Biochemist: The target is a PilZ domain-containing protein from Leptolinea: MSDRRTLHRRHLIYYLKVYDRSTDELLGHLVDITEEGLMIVSESCYTEGQTFKMKMLLPREIEEKEQIEFDARCMWCRKDVNPSLFGVGFKFEYVDVLSRQIIFELIHEFGFSD

The starting antibody Fv is: VH: QVQLQQSGAELVRPGTSVKISCKASGYSFAINDTGWVKQRPGHGLEWIGDILNFNGIANYNEKFKGKATLTADTSSSTAYMQLSSLTSEDSAVYFCATELSRGYYWGQGTTLTVSS VL: DIQMTQSSSSFSVSLGDRTTITCKASEDIYNSLAWFQQKPGNAPRLLISGASFLRTGVPSRFSGSGSGKDYTLSITSLQTEDVATYYCQQKLRPPYTFGGGTKLEIK

None of these binders has been made or tested, so structures and outcomes alike are predictions.

Numbering sequentially along each chain, with HC and LC marking the binder's heavy and light chains, what does HC D33S + LC G50P do?

Structural biologist: HC Asp33 starts with a salt bridge to target Lys17, and the LC Gly50 backbone hydrogen-bonds to target Asp24. The modelled interface deteriorates sharply. No reliable pose emerges; either the lost charge or proline's constrained backbone could be responsible.

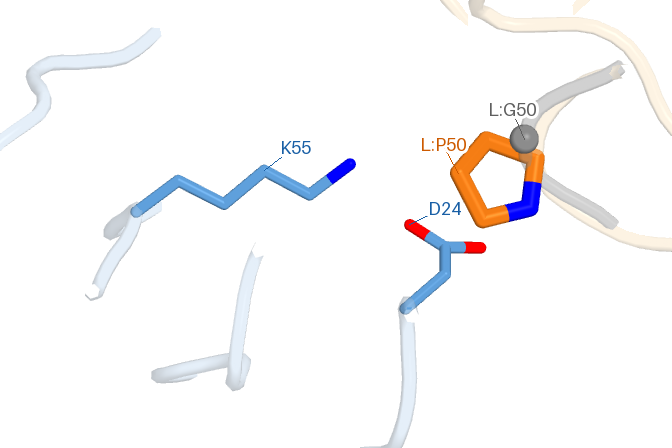
LC G50P is overlaid on the earlier pose near target Asp24 and Lys55, with the old residue gray, the new orange and the target blue. Here and below, any dashes link polar atoms that lie close in one sampled model; a bond that most other predictions lack is treated as absent in the text.

Biochemist: What about LC F53R?

Structural biologist: The phenylalanine rests against target Ser22, Thr23 and Asp24. The modelled interface holds about level, so the starting design remains the running best. Arginine keeps the Thr23 contact and pairs with target Glu25, perhaps offsetting bonds lost elsewhere to target Lys17 and Asp24.

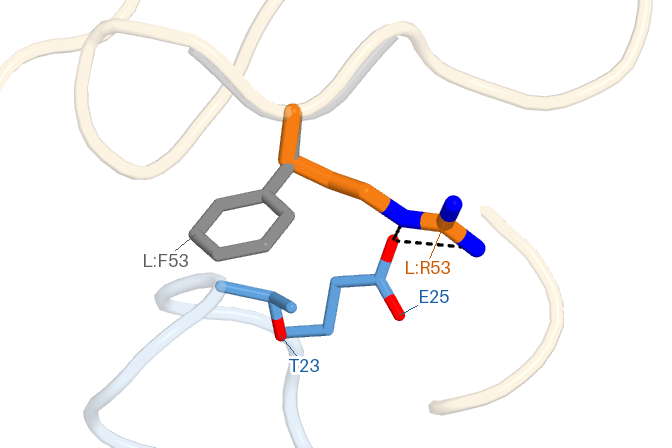
LC F53R appears by target Thr23 and Glu25, with the old binder overlaid on the new pose.

Biochemist: And HC I31F?

Structural biologist: Isoleucine nestles against target Tyr15, Val41 and Leu85, its backbone bonding to His29. The modelled interface is neither better nor worse. The pose shifts and phenylalanine retains only Tyr15 and Leu85, but new bonds elsewhere to target Ser42 and Glu43 may compensate.

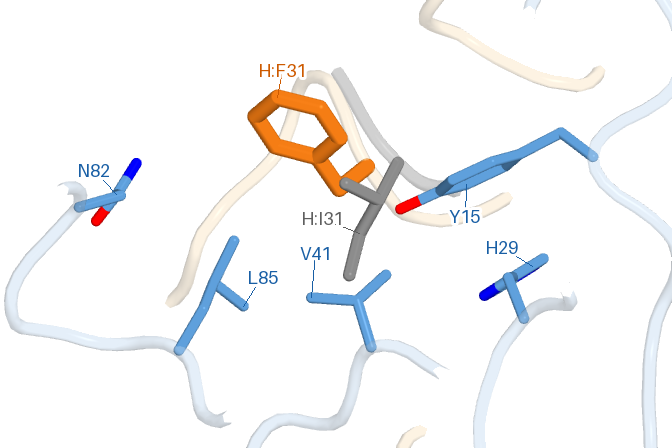
HC I31F is shown with target Tyr15, His29, Val41 and Leu85.

Biochemist: How does HC Y27K + HC I31L fare?

Structural biologist: HC Tyr27 grazes target Glu43, while HC Ile31 occupies that hydrophobic patch. Here the modelled interface deteriorates. Leucine preserves isoleucine's contacts, and the lysine backbone bonds to target Asn82. HC Ser28 and HC Arg102 lose bonds to target Glu43, a possible cause.

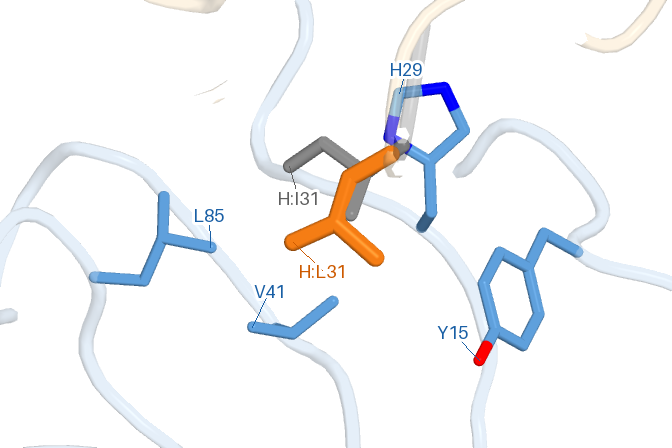
HC I31L sits among target Tyr15, His29, Val41 and Leu85.

Biochemist: What comes of HC S101D + LC P94F?

Structural biologist: The serine brushes target Leu26 and Ser44; the proline has no stable contact. The modelled interface improves, making this the running best. Aspartate hydrogen-bonds to the backbone and side chain of target Ser44, despite nearby Glu43. The phenylalanine finds no steady partner, but LC Leu92 now contacts target Glu66 and LC Arg93 forms a salt bridge to it. Either substitution could account for the gain.

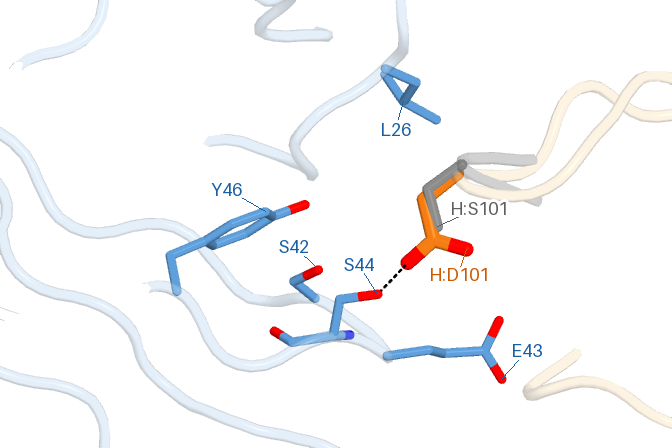
HC S101D is drawn with target Leu26, Glu43 and Ser44.

Biochemist: From there, what does LC G50L do?

Structural biologist: The glycine backbone bonds to target Asp24. With leucine, the modelled interface deteriorates. It lies against target Ser22, Thr23 and Asp24, while LC Ser49 and LC Phe53 lose contacts there, suggesting crowding.

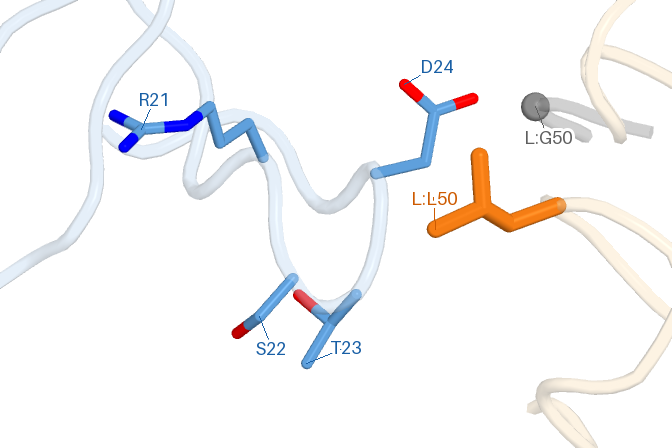
LC G50L appears beside target Ser22, Thr23 and Asp24.

Biochemist: And HC S28G + LC F53P?

Structural biologist: The serine bonds to target Glu43 and Ser84 and touches Leu85; the phenylalanine covers target Ser22 through Asp24. The pair makes the modelled interface deteriorate. Glycine keeps only the backbone bond to Glu43 and proline touches only Thr23, so both sites may contribute.

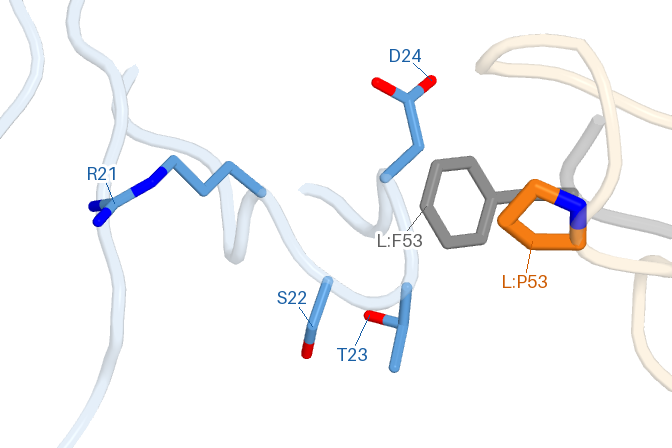
LC F53P is shown with target Ser22, Thr23 and Asp24.

Biochemist: What happens with LC Y30R?

Structural biologist: The tyrosine has no lasting target contact. The modelled interface improves, and this becomes the running best. Arginine forms a salt bridge with target Glu66, which probably outweighs repulsion from neighboring Lys65.

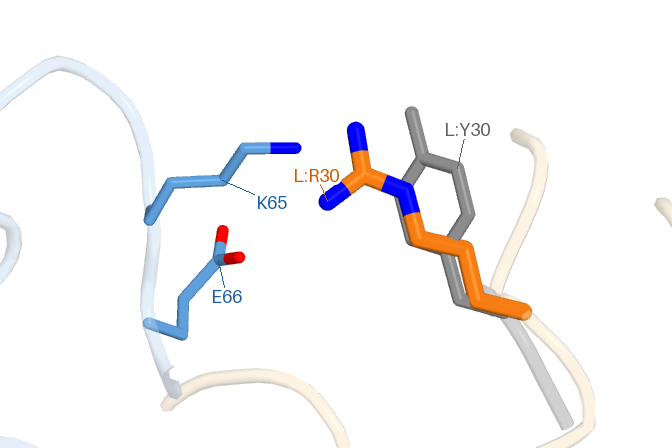
LC Y30R is drawn near target Lys65 and Glu66.

Biochemist: How about HC D33M + LC R93H?

Structural biologist: The original residues form salt bridges with target Lys17 and Glu66, respectively. The modelled interface deteriorates severely, leaving no dependable pose. Losing charge pairs is a plausible cause. Both rounds replacing HC Asp33 end this way, though neither isolates it.

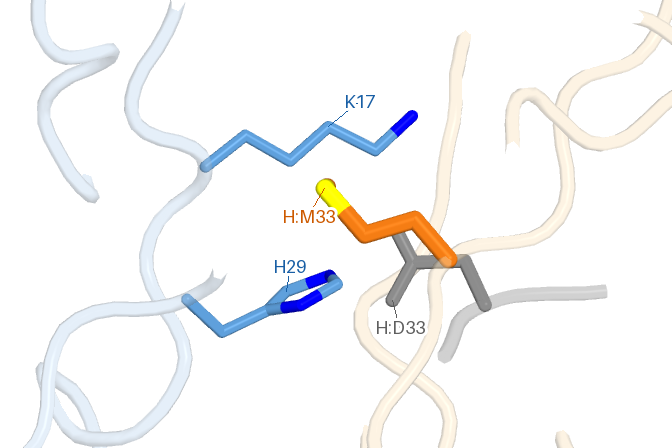
HC D33M appears with target Lys17 and His29.

Biochemist: And HC N32I?

Structural biologist: Asparagine only skims target His29 and Glu43. The modelled interface deteriorates greatly. Isoleucine still skims His29, and the contacts do not explain so large a loss.

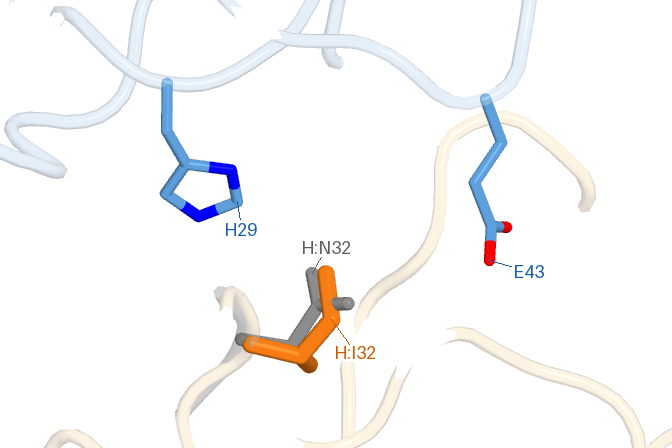
HC N32I is shown beside target His29 and Glu43.

Biochemist: What follows from LC L92G?

Structural biologist: Leucine leans on target Glu66. In this round the modelled interface deteriorates. Glycine hardly reaches Glu66, and LC Arg93 loses its salt bridge there, perhaps because the loop loosens.

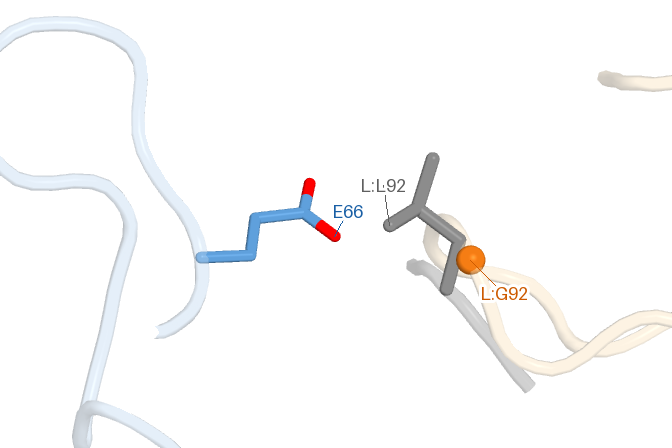
LC L92G is drawn with target Glu66.

Biochemist: What about HC R102N + LC R30N?

Structural biologist: These arginines pair with target Glu43 and Glu66, respectively. The modelled interface deteriorates. HC Asn102 has no steady partner and LC Asn30 merely brushes target Gln67. The lost salt bridges probably matter, though their shares cannot be separated.

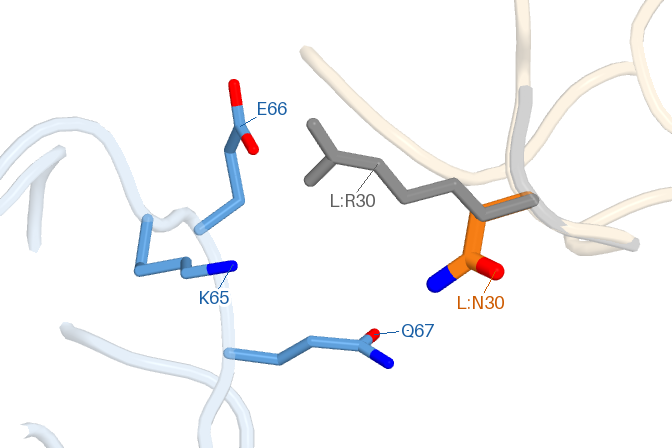
LC R30N appears near target Lys65, Glu66 and Gln67.

Biochemist: And LC L92F?

Structural biologist: Again the leucine starts against target Glu66. With the ring in its place, the modelled interface deteriorates. Phenylalanine makes only glancing contact there, suggesting that extra bulk does not reproduce leucine's fit.

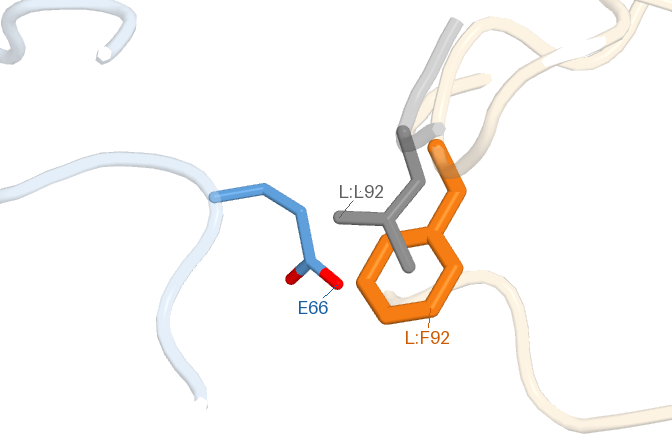
LC L92F is shown beside target Glu66.

Biochemist: How does HC N55I + LC R55K turn out?

Structural biologist: The asparagine lacks a stable contact; the arginine bonds to the backbone of target Thr23 and Asp24. The modelled interface fares about the same, and the running best stays. Isoleucine takes over from HC Leu52 against target Tyr15. Lysine keeps the Asp24 bond and pairs with target Glu25, so these look like even trades.

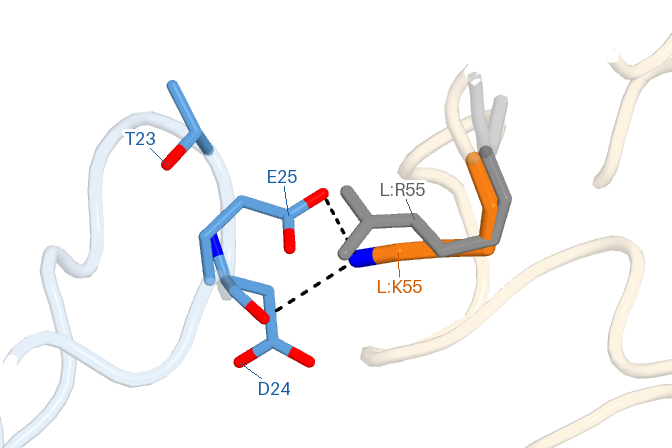
LC R55K is drawn with target Thr23, Asp24 and Glu25.

Biochemist: What of HC I57T + LC F53W?

Structural biologist: The isoleucine has no consistent partner, and the phenylalanine lies along target Ser22 through Asp24. The modelled interface deteriorates. Threonine stays unengaged, while tryptophan touches target Thr23 and bonds to Glu25. Packing lost elsewhere, on target Glu43 and Glu66, may contribute.

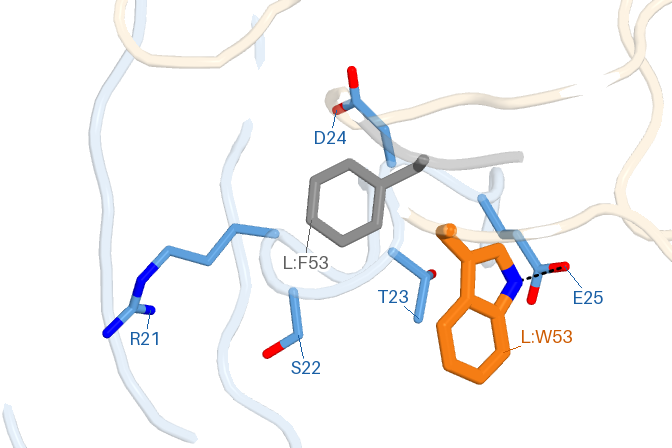
LC F53W appears along target Arg21 through Glu25.

Biochemist: And LC R55G?

Structural biologist: Arginine holds the target backbone at Thr23 and Asp24. Without it, the modelled interface deteriorates steeply. Glycine makes no stable contact. Since lysine is tolerated in its paired round, a long, positive hydrogen-bond donor seems useful beside this acidic stretch.

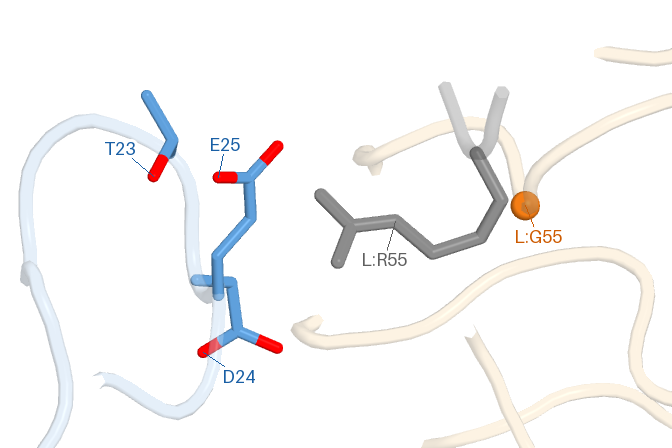
LC R55G is shown with target Thr23, Asp24 and Glu25.

Biochemist: What does HC D101T + LC L92N do?

Structural biologist: The aspartate bonds to target Ser44 close to negatively charged Glu43, and the leucine contacts target Glu66. The modelled interface improves, giving a new running best. Threonine keeps a Ser44 bond and packs against target Leu26 and Leu27. Asparagine only grazes target Glu66 and Gln67, while LC Arg30 gains a salt bridge to target Glu69. These gains and reduced repulsion may outweigh bonds lost to target Lys17 and Asp24, but neither substitution earns sole credit.

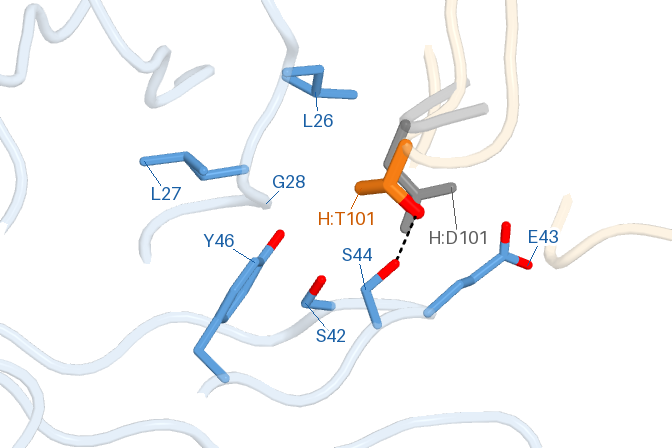
HC D101T sits among target Leu26, Leu27, Glu43 and Ser44.

Biochemist: And HC I31D?

Structural biologist: Isoleucine now rests on target Tyr15, His29 and Leu85. The modelled interface deteriorates. Aspartate keeps much of that contact and bonds to Tyr15, but HC Ser28 and HC Asn32 lose hydrogen bonds. Placing a charge on this hydrophobic patch is probably costly.

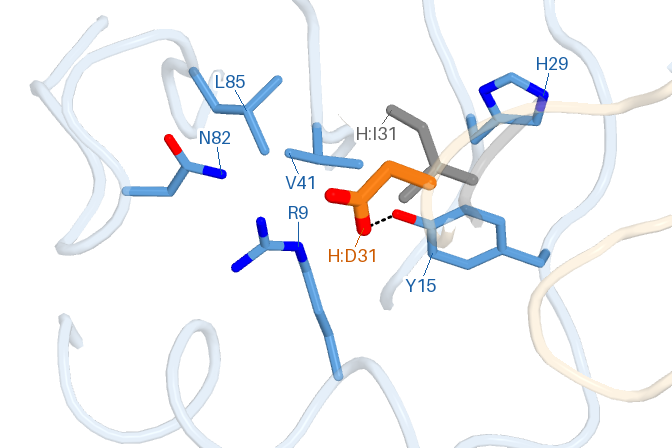
HC I31D is drawn with target Tyr15, His29, Val41 and Leu85.

Biochemist: Which design is best overall?

Structural biologist: The one carrying HC S101T + LC Y30R + LC L92N + LC P94F. Its modelled interface improves greatly on the start and is confidently predicted: VH: QVQLQQSGAELVRPGTSVKISCKASGYSFAINDTGWVKQRPGHGLEWIGDILNFNGIANYNEKFKGKATLTADTSSSTAYMQLSSLTSEDSAVYFCATELTRGYYWGQGTTLTVSS VL: DIQMTQSSSSFSVSLGDRTTITCKASEDIRNSLAWFQQKPGNAPRLLISGASFLRTGVPSRFSGSGSGKDYTLSITSLQTEDVATYYCQQKNRFPYTFGGGTKLEIK

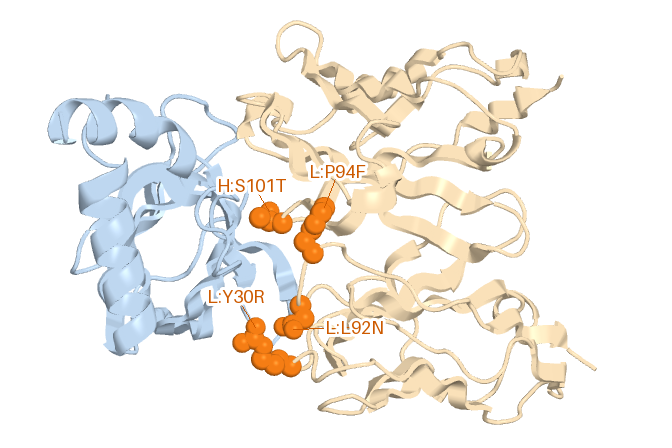
The final complex shows the target in pale blue, the binder in pale orange and the changed side chains as orange spheres.

Biochemist: So what does this target want from a binder?

Structural biologist: The predictions favor complementary charges: HC Asp33 facing target Lys17, HC Arg102 facing target Glu43, and LC Arg30 and LC Arg93 near target Glu69 and Glu66. They favor a hydrophobic residue such as HC Ile31 against target Tyr15 and Leu85, with HC Ser28 and HC Asn32 supplying hydrogen bonds nearby. HC Thr101 appears to suit the mixed surface of target Leu26, Leu27 and Ser44, though its evidence comes from a paired change.

Near target Thr23 through Glu25, they favor tiny LC Gly50, phenylalanine or arginine at LC 53, and arginine or lysine at LC 55, although the final model shows no firm contact for that position. They disfavor bulk at LC 50, negative charge at HC 31, isoleucine at HC 32, glycine at LC 55, glycine or phenylalanine at LC 92, and stripping away the binder's charged partners.